Mutational analysis of a nanobody designed against a Streptomyces DUF4440 protein

An aspartate on a β-strand placed a negative charge beside an otherwise largely hydrophobic site on the target, a DUF4440 domain-containing protein from Streptomyces. All structures and outcomes described here were computational predictions, and none came from experiment.

Target sequence: MGVRRWWRSRKASAQIERIVDAVNSGHALVADATAYEASGVRQGVAGVLEVYDDHVHFTANSELTAADGGWRTSRSQIAGVRDGDEPGELVIAFRTPGPFQTIVVTPFMHSDKWRTLAAG

Starting nanobody sequence: QVQLVESGGGLVQAGGSLRLSCAASGFTISNSFSHWYRQAPGKEREWVAAILGPRGVTHYADSVKGRFTISRDNAKNTVYLQMNSLKPEDTAVYYCNVKDFEDYPFAERYWGQGTQVTVSA

Computed backbone of the complex, before any changes:
């Protein structure tokens, strides 16, 4: 019970460190995210989205403690951004959806920059 | 059982200070992304401050920079918001929000119940 999770609190994985550094440096937009597959699966995959100048990186929550992993695609695959169903949500659509067709983000910073991702 | 419990709100004069606490149980906050949000009557909820990851990197909304300080005490599993130089426009219900990276079932964002802060002129 009480000691089962102690090992995680001692060190951050390389992926968590990358995400924190991306937020701190301003070189990427970072938000909590839920990624949805093109196959019509209703349950999304919770994780974190990083948007860089040339690519995006989605890391599922289950992958965050690993040294590496996640899904990457070119920034040019972003087809559009629209408001989501809940306040503060934005839906990012991808041109080549596999494995993910849309990613819903809840930005805490830089909402204006998130809304203009597809405009270039 | 996962809980986030905010406390420390109250009524204070402009120029005064308050310290909010967000005590977490059921998971460890030391590697989490922890946030304070606030919602004033008739307005949308807005982000206030964040403390991110094991190094505790902090970020603030422009409206509170220099006046508010977010911090974390890992031994008490608690996030704090020290609010100084309070203004009437800081009046809101303040909410703690935590994203836990240590367990997939806890990967969703958790919200506390909120604590009321009222700043009188």
């Amino acid at each position: 019970m009480g000691v089962r999770r102690w090992w995680r609190s001692r060190k951050a994985s390389a992926q968590i460190e990358r995400i924190v550094d991306a937020v701190n440096s301003g070189h990427a937009l970072v938000a909590d995210a839920t990624a949805y597959e093109a196959s019509g699966v209703r349950q999304g995959v919770a994780g974190v989205l990083e948007v860089y100048d040339d690519h995006v990186h989605f890391t599922a929550n289950s992958e965050l403690t690993a040294a590496d992993g996640g899904w990457r695609t070119s920034r040019s695959q972003i087809a559009g951004v629209r408001d989501g169903d809940e306040p503060g949500e934005l839906v990012i659509a991808f041109r080549t959806p596999g494995p993910f067709q849309t990613i819903v983000v809840t930005p805490f910073m830089h909402s204006d920059k998130w809304r203009t991702l597809a405009a270039g | 059982q996962v809980q986030l419990v905010e406390s420390g709100g109250g009524l204070v004069q402009a120029g005064g200070s308050l310290r909010l606490s967000c005590a977490a149980s059921g998971f460890t906050i030391s590697n989490s992304f922890s946030h304070w949000y606030r919602q004033a009557p008739g307005k949308e909820r807005e982000w206030v401050a964040a403390i991110l990851g094991p190094r505790g990197v902090t970020h603030y909304a422009d409206s509170v920079k220099g006046r508010f300080t977010i911090s974390r005490d890992n031994a008490k599993n608690t996030v704090y918001l020290q609010m100084n130089s309070l203004k009437p426009e800081d009046t809101a219900v303040y909410y703690c929000n935590v994203k836990d990276f240590e367990d997939y079932p806890f990967a969703e964002r958790y919200w506390g119940q909120g604590t009321q802060v009222t700043v009188s002129a």

Residues were numbered sequentially along each chain, without an antibody numbering scheme. Mutated residues belonged to the binder and their contact partners to the target. Each variant was built from and compared with the reference, the best design up to that point.

The first variant combined Lys99Arg and Glu108Asp in CDR3. Lys99 had formed a salt bridge with target Asp32 and a hydrogen bond with Asn61, while Glu108 had no stable partner. The prediction, in a word, was better, and both mutations were kept. Arg99 preserved both bonds, Asp108 remained unengaged, and binder His59 gained a hydrogen bond to target Asn24. The broad guanidinium group may have spanned the two polar partners more easily.

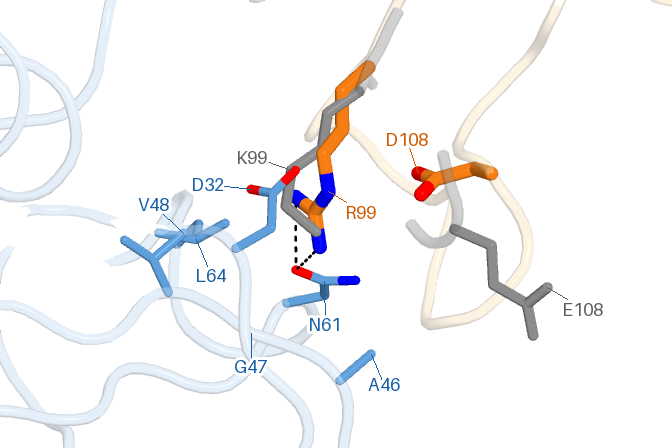
Lys99Arg and Glu108Asp near target Asp32 and Asn61, with old side chains in gray, new ones in orange and target residues in blue. Throughout, dashed lines are the polar contacts of just the one model drawn; some don't hold up in repeat predictions, and the text doesn't count them.

Phe101Ile replaced a CDR3 ring that had packed against target Ile16 and Leu64. Given this mutation, the variant was expected to fall far short of the reference. No reliable binding mode emerged, possibly because a side chain branched at the β-carbon fitted this hydrophobic patch poorly.

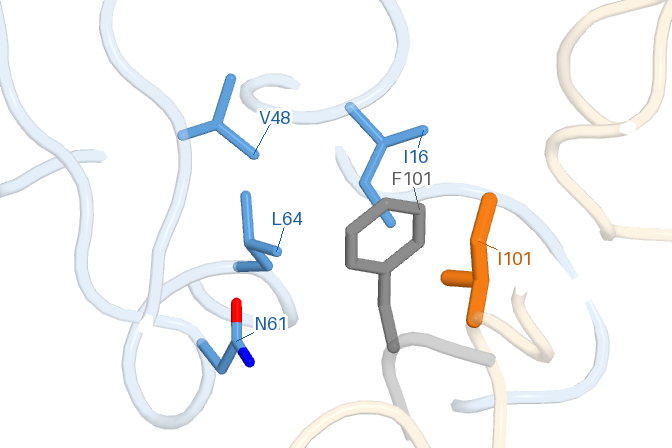
Phe101Ile with target Ile16, Val48, Asn61 and Leu64.

Phe106Tyr and Arg109Asn were paired in CDR3. Phe106 had lacked a lasting contact, and Arg109 by then only grazed target Asp32 and Thr106. Under these mutations, predicted affinity moved upward, and both were carried forward. Asn109 hydrogen-bonded to Asp32, while Tyr106 found no regular partner. A short amide may have suited an aspartate already paired with binder Arg99, although neither change was tested alone.

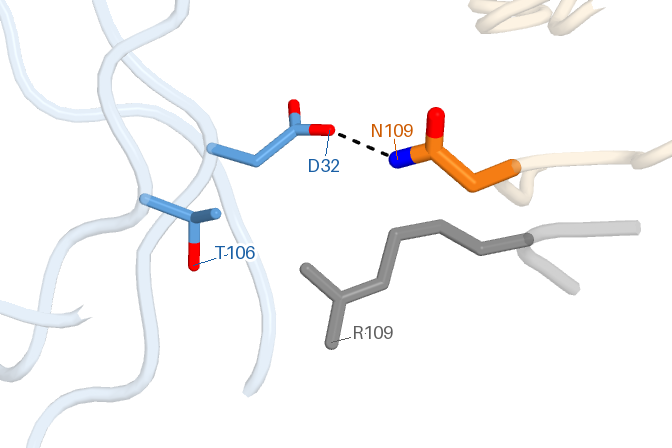
Arg109Asn with target Asp32 and Thr106.

Glu102Tyr and Tyr104Leu altered the middle of CDR3, where Glu102 had brushed target Arg10, Ile16 and Thr65 and Tyr104 had rested on Asn61 and Ser62. Incorporating them reduced predicted affinity. Tyr102 packed against Ala12 and Ile16, but Leu104 made only glancing contact with Thr65. The new packing perhaps failed to compensate for the lost ring at position 104.

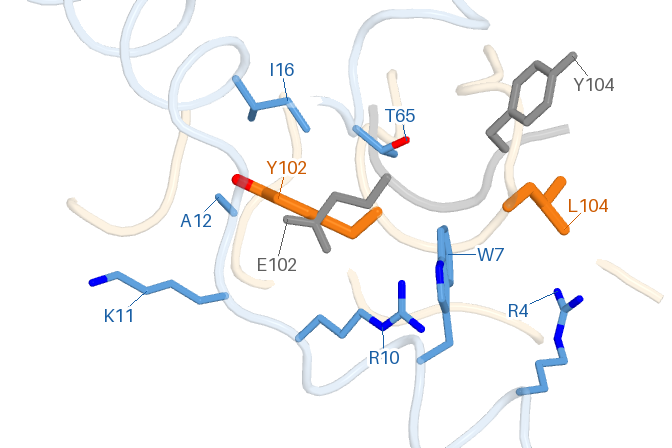
Glu102Tyr and Tyr104Leu near target Arg10, Ala12, Ile16 and Thr65.

Arg99Lys and Asp108Glu restored two original residues. Arg99 had engaged target Asp32 and Asn61, and Asp108 had no consistent contact. The modelled result could be summed up as worse. Lys99 made the same kinds of contact and Glu108 stayed unengaged, so the contacts did not explain this repeated preference for the Arg99 and Asp108 pair.

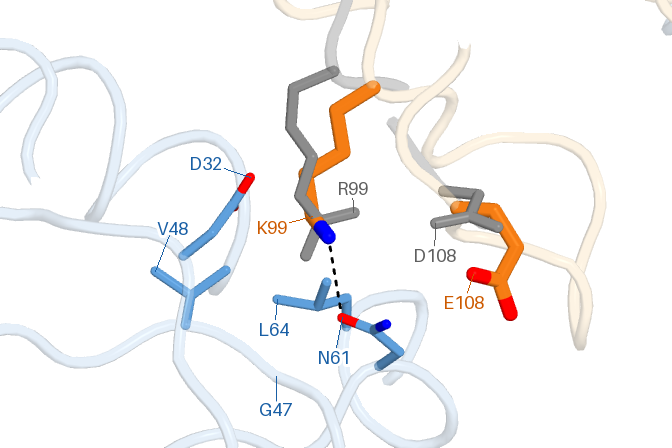
Arg99Lys and Asp108Glu near target Asp32 and Asn61.

Phe101Tyr was combined with Tyr104Glu. Phe101 had lain against target Ile16, Val48 and Leu64, and Tyr104 against Asn61 and Ser62. With both changes, the variant was expected to bind far less well than the reference. Tyr101 lost Val48 and Glu104 merely skimmed the surface, although binder His59 gained packing on target Val23. A hydroxyl in a nonpolar patch, the missing ring at 104, or both could have been responsible.

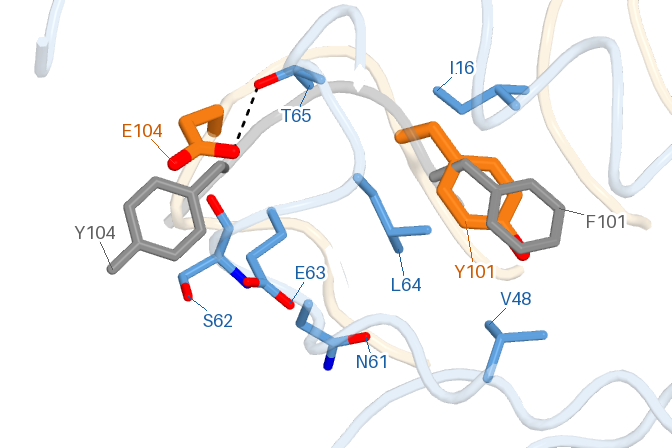
Phe101Tyr and Tyr104Glu near target Ile16, Val48, Asn61, Ser62 and Leu64.

Ser30Asn changed a CDR1 residue with no persistent contact, and Asn109Ala removed the amide bonded to target Asp32. Under this pair, computed affinity moved sharply downward. The complex could not be modelled with confidence. Loss of the hydrogen bond was a plausible cause, but an effect on CDR1 could not be excluded.

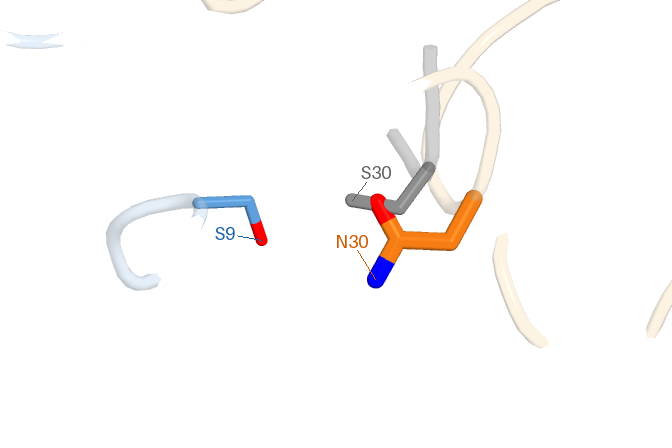
Ser30Asn beside target Ser9.

Arg99Gln, Ala107Val and Asp108Arg were introduced together. Arg99 had bonded to target Asp32 and Asn61, Ala107 had lightly touched Asn61, and Asp108 had no steady partner. These mutations greatly reduced predicted affinity, leaving no dependable pose. Neutral glutamine could not form the salt bridge, though added bulk at 107 or charge reversal at 108 may also have mattered.

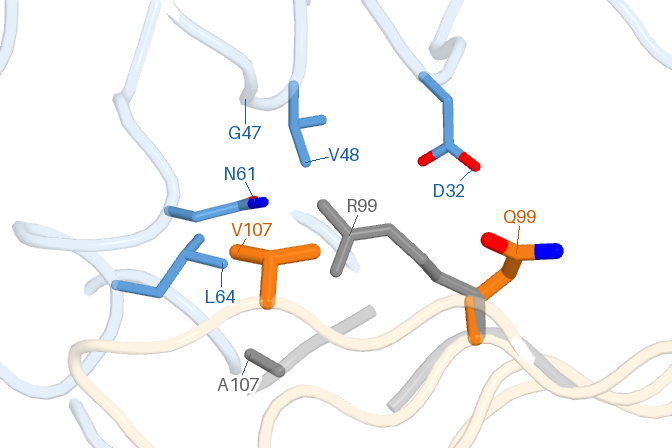
Arg99Gln and Ala107Val, overlaid on the reference pose, near target Asp32 and Asn61.

Phe101Leu exchanged the ring contacting target Ile16, Val48 and Leu64 for an aliphatic side chain. In a word, the prediction was worse. Leu101 retained Ile16 and Leu64 but not Val48, suggesting that it filled the patch less completely in this background.

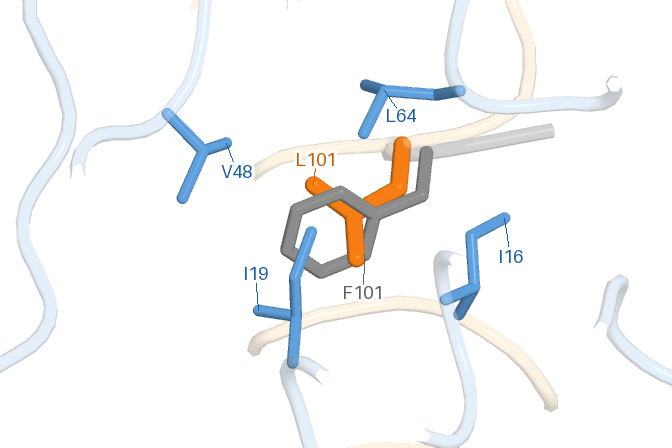
Phe101Leu with target Ile16, Ile19, Val48 and Leu64.

Leu52Glu in CDR2 was paired with Tyr104Phe. Leu52 had packed on target Val23, and Tyr104 on Asn61 and Ser62. Given these mutations, the variant was expected to trail the reference by a wide margin. Its placement on the target was uncertain. A carboxylate against valine was probably costly, but the loss of the tyrosine hydroxyl was not assessed separately.

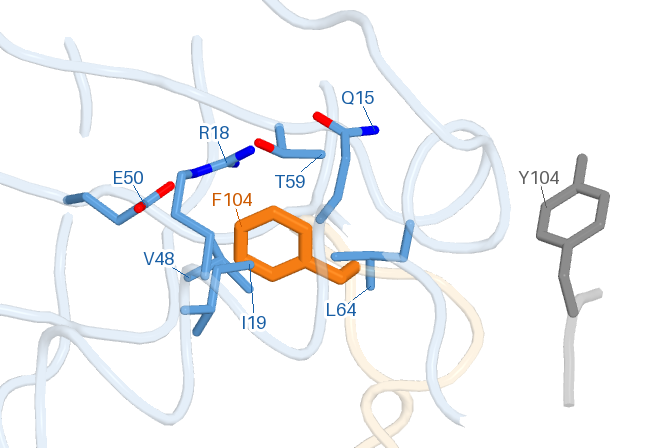
Tyr104Phe, overlaid on the reference pose, near target Gln15, Arg18, Ile19 and Leu64.

Leu52Ile changed only the branching of the side chain resting on target Val23. Predicted affinity moved upward, and the variant became the reference. Ile52 packed against Val23, Asn24 and Phe108 and made a backbone hydrogen bond to Asn24, suggesting a closer fit against the helix. The gain came even though binder Arg55 lost its salt bridge to target Asp21.

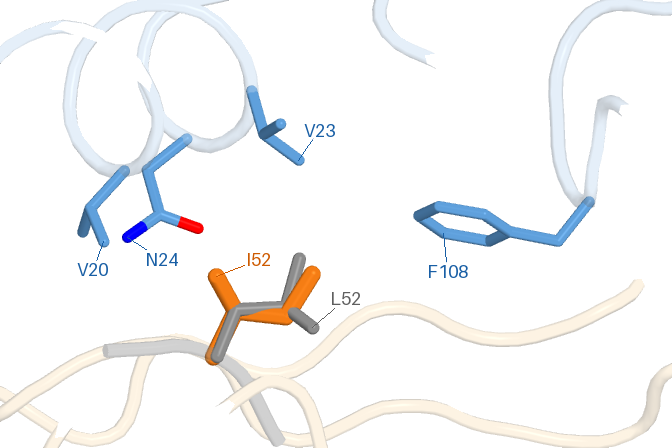
Leu52Ile with target Val20, Val23, Asn24 and Phe108.

Ile29Phe in CDR1 accompanied Phe101Leu and Glu102Asp. Ile29 had no stable contact, Phe101 had covered target Ile16, Val48 and Leu64, and Glu102 had grazed Ile16 and Thr65. Incorporating all three boosted predicted affinity, and they were retained. Leu101 packed on Ile16, Ile19 and Leu64, Asp102 packed on Ile16, and Phe29 remained unengaged. The backbone hydrogen bond to target Asn61 passed from binder Ala107, which now packed there, to Tyr106, and binder Phe33 lost target Val20. Because Phe101Leu alone had been unfavorable, its value here probably depended on the accompanying mutations or on Ile52.

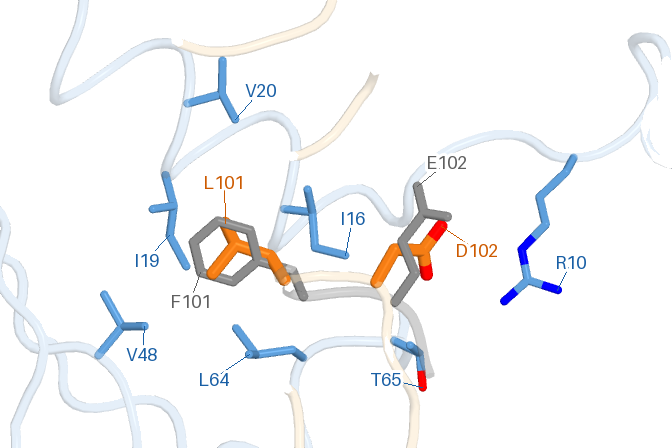
Phe101Leu and Glu102Asp near target Ile16, Ile19, Val48, Leu64 and Thr65.

Ile52Leu and Gly53Ala changed adjacent CDR2 residues. Ile52 had engaged target Val23, Asn24 and Phe108, and Gly53 had just reached Val20. The predicted outcome was, in short, much worse. No convincing pose was obtained. Since earlier designs had accommodated Leu52, the added methyl at 53 was the likelier source of so large a loss.

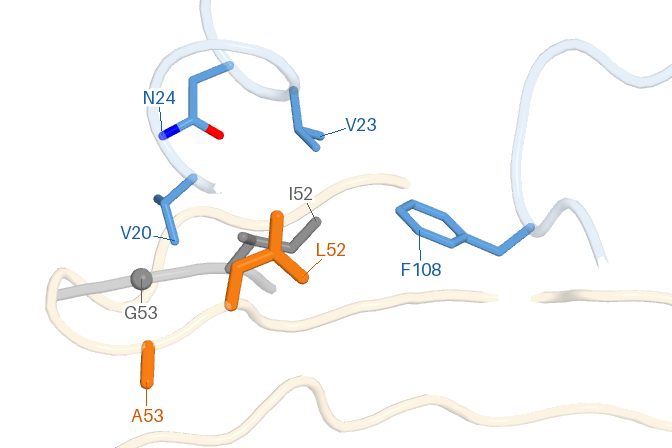
Ile52Leu and Gly53Ala with target Val20, Val23, Asn24 and Phe108.

Val57Ser placed a small polar residue where CDR2 had packed against target Asn24. With this mutation, the variant was expected to fall well below the reference. The model lost a well-defined binding mode, suggesting that valine's nonpolar bulk mattered even beside a polar partner.

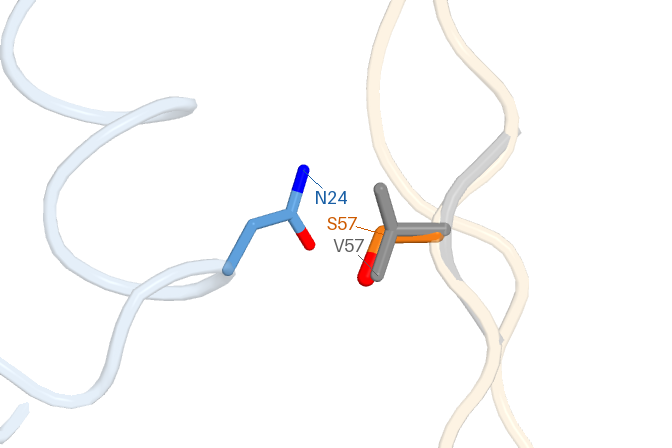
Val57Ser, overlaid on the reference pose, beside target Asn24.

Asn31Ser, Ile52Ala and Tyr106Trp affected all three CDRs. Asn31 had packed on target Ile16, Ile52 had contacted Val23, Asn24 and Phe108, and the Tyr106 backbone had bonded to Asn61. Under these mutations, computed affinity dropped steeply, and no pose was trustworthy. Truncating Ile52 plausibly left a gap, although the three effects could not be separated.

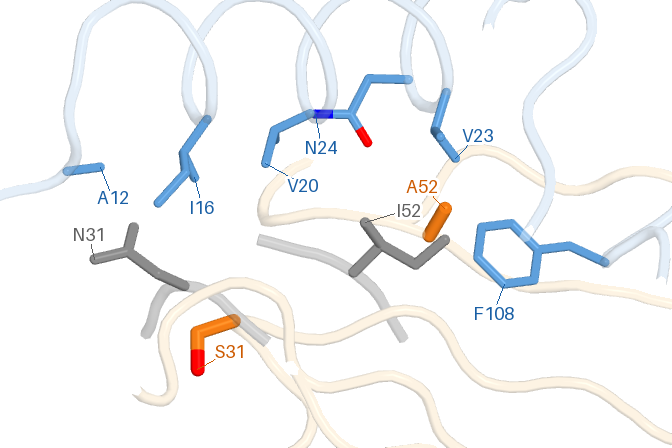
Ile52Ala and Asn31Ser near target Ile16, Val23, Asn24 and Phe108.

Asn109Tyr enlarged the residue hydrogen-bonded to target Asp32. Incorporating it lowered predicted affinity. Tyr109 kept a hydrogen bond to Asp32 and also packed against it, but binder Tyr106 lost its backbone bond to target Asn61. The larger side chain may have displaced the neighboring stretch of CDR3.

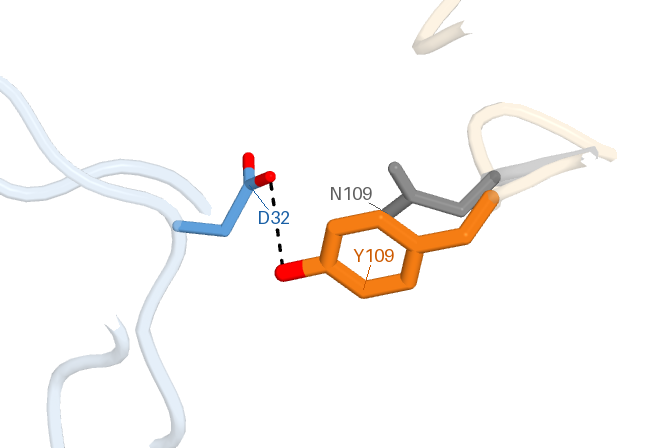
Asn109Tyr beside target Asp32.

Gly53Ile added a branched side chain where glycine had been in slight contact with target Val20. The modelled verdict was far worse. The binder could not be placed reliably. Together with the Ala53 variant, this suggested that the position lacked room for a side chain or needed glycine's backbone flexibility.

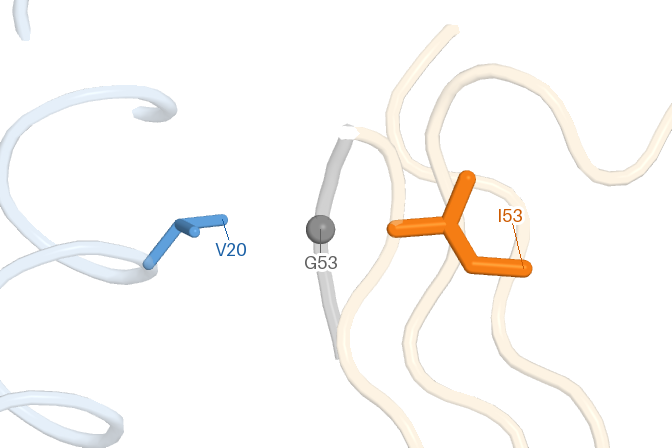
Gly53Ile, overlaid on the reference pose, beside target Val20.

Phe33Leu in CDR1 was combined with Tyr106Arg. Phe33 had packed against target Ile19, Val23, Val30 and Phe108, and Tyr106 had bonded to Asn61 through its backbone. Given this pair, the variant was expected to bind much more weakly than the reference. No credible complex resulted. Leucine may have underfilled the hydrophobic center of the site, though Arg106 could also have disturbed CDR3.

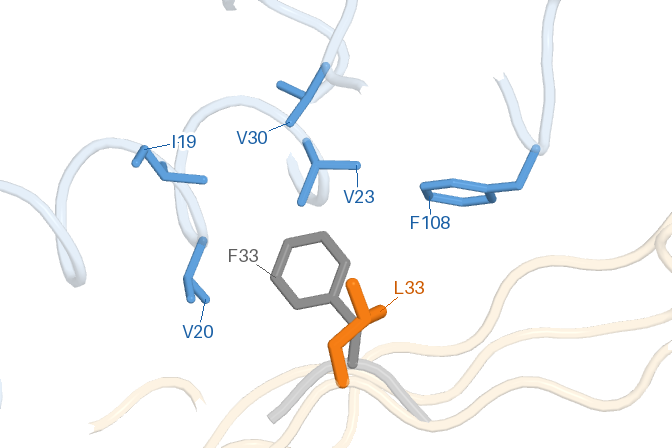
Phe33Leu, overlaid on the reference pose, with target Ile19, Val20, Val23, Val30 and Phe108.

The best design overall carried Ile29Phe, Leu52Ile, Lys99Arg, Phe101Leu, Glu102Asp, Phe106Tyr, Glu108Asp and Arg109Asn. It had a confidently modelled interface and was predicted to bind far better than the starting nanobody.

Final sequence: QVQLVESGGGLVQAGGSLRLSCAASGFTFSNSFSHWYRQAPGKEREWVAAIIGPRGVTHYADSVKGRFTISRDNAKNTVYLQMNSLKPEDTAVYYCNVRDLDDYPYADNYWGQGTQVTVSA

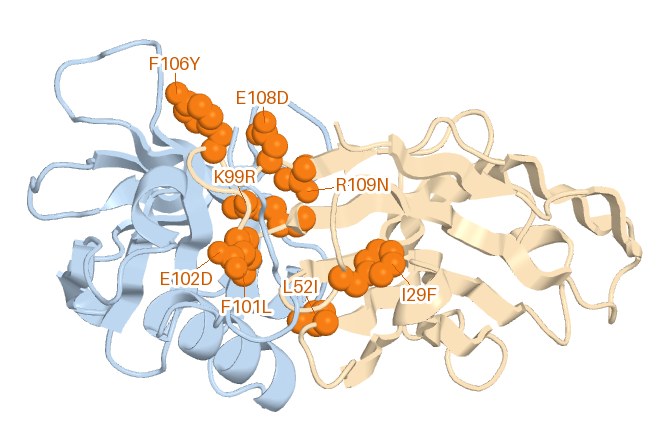
The final complex, with the target in pale blue, the binder in pale orange and side chains differing from the start as orange spheres.

Overall, the predictions favored closely fitted nonpolar side chains over target Ile16, Ile19, Val23, Val30, Leu64 and Phe108. The binder supplied Phe33, Ile52 and Leu101, with phenylalanine preferred at 101 in an earlier background. Binder His35 and Trp47, which were never varied, also covered target Phe108, while binder Val57 and His59 met target Asn24. At target Asp32 and Asn61, the preferred arrangement was a bridging Arg99, a compact hydrogen-bonding Asn109 and a backbone bond from Tyr106. Tyr104, which finally rested on target Thr65, was never replaced with benefit.

The predictions disfavored a side chain at binder position 53, serine at 57, isoleucine at 101 and tyrosine at 109. On the less direct evidence of combined mutations, they also argued against shrinking Phe33, placing a charged or very small residue at 52, adding a hydroxyl at 101, and removing the charge at 99 or the hydrogen bond at 109.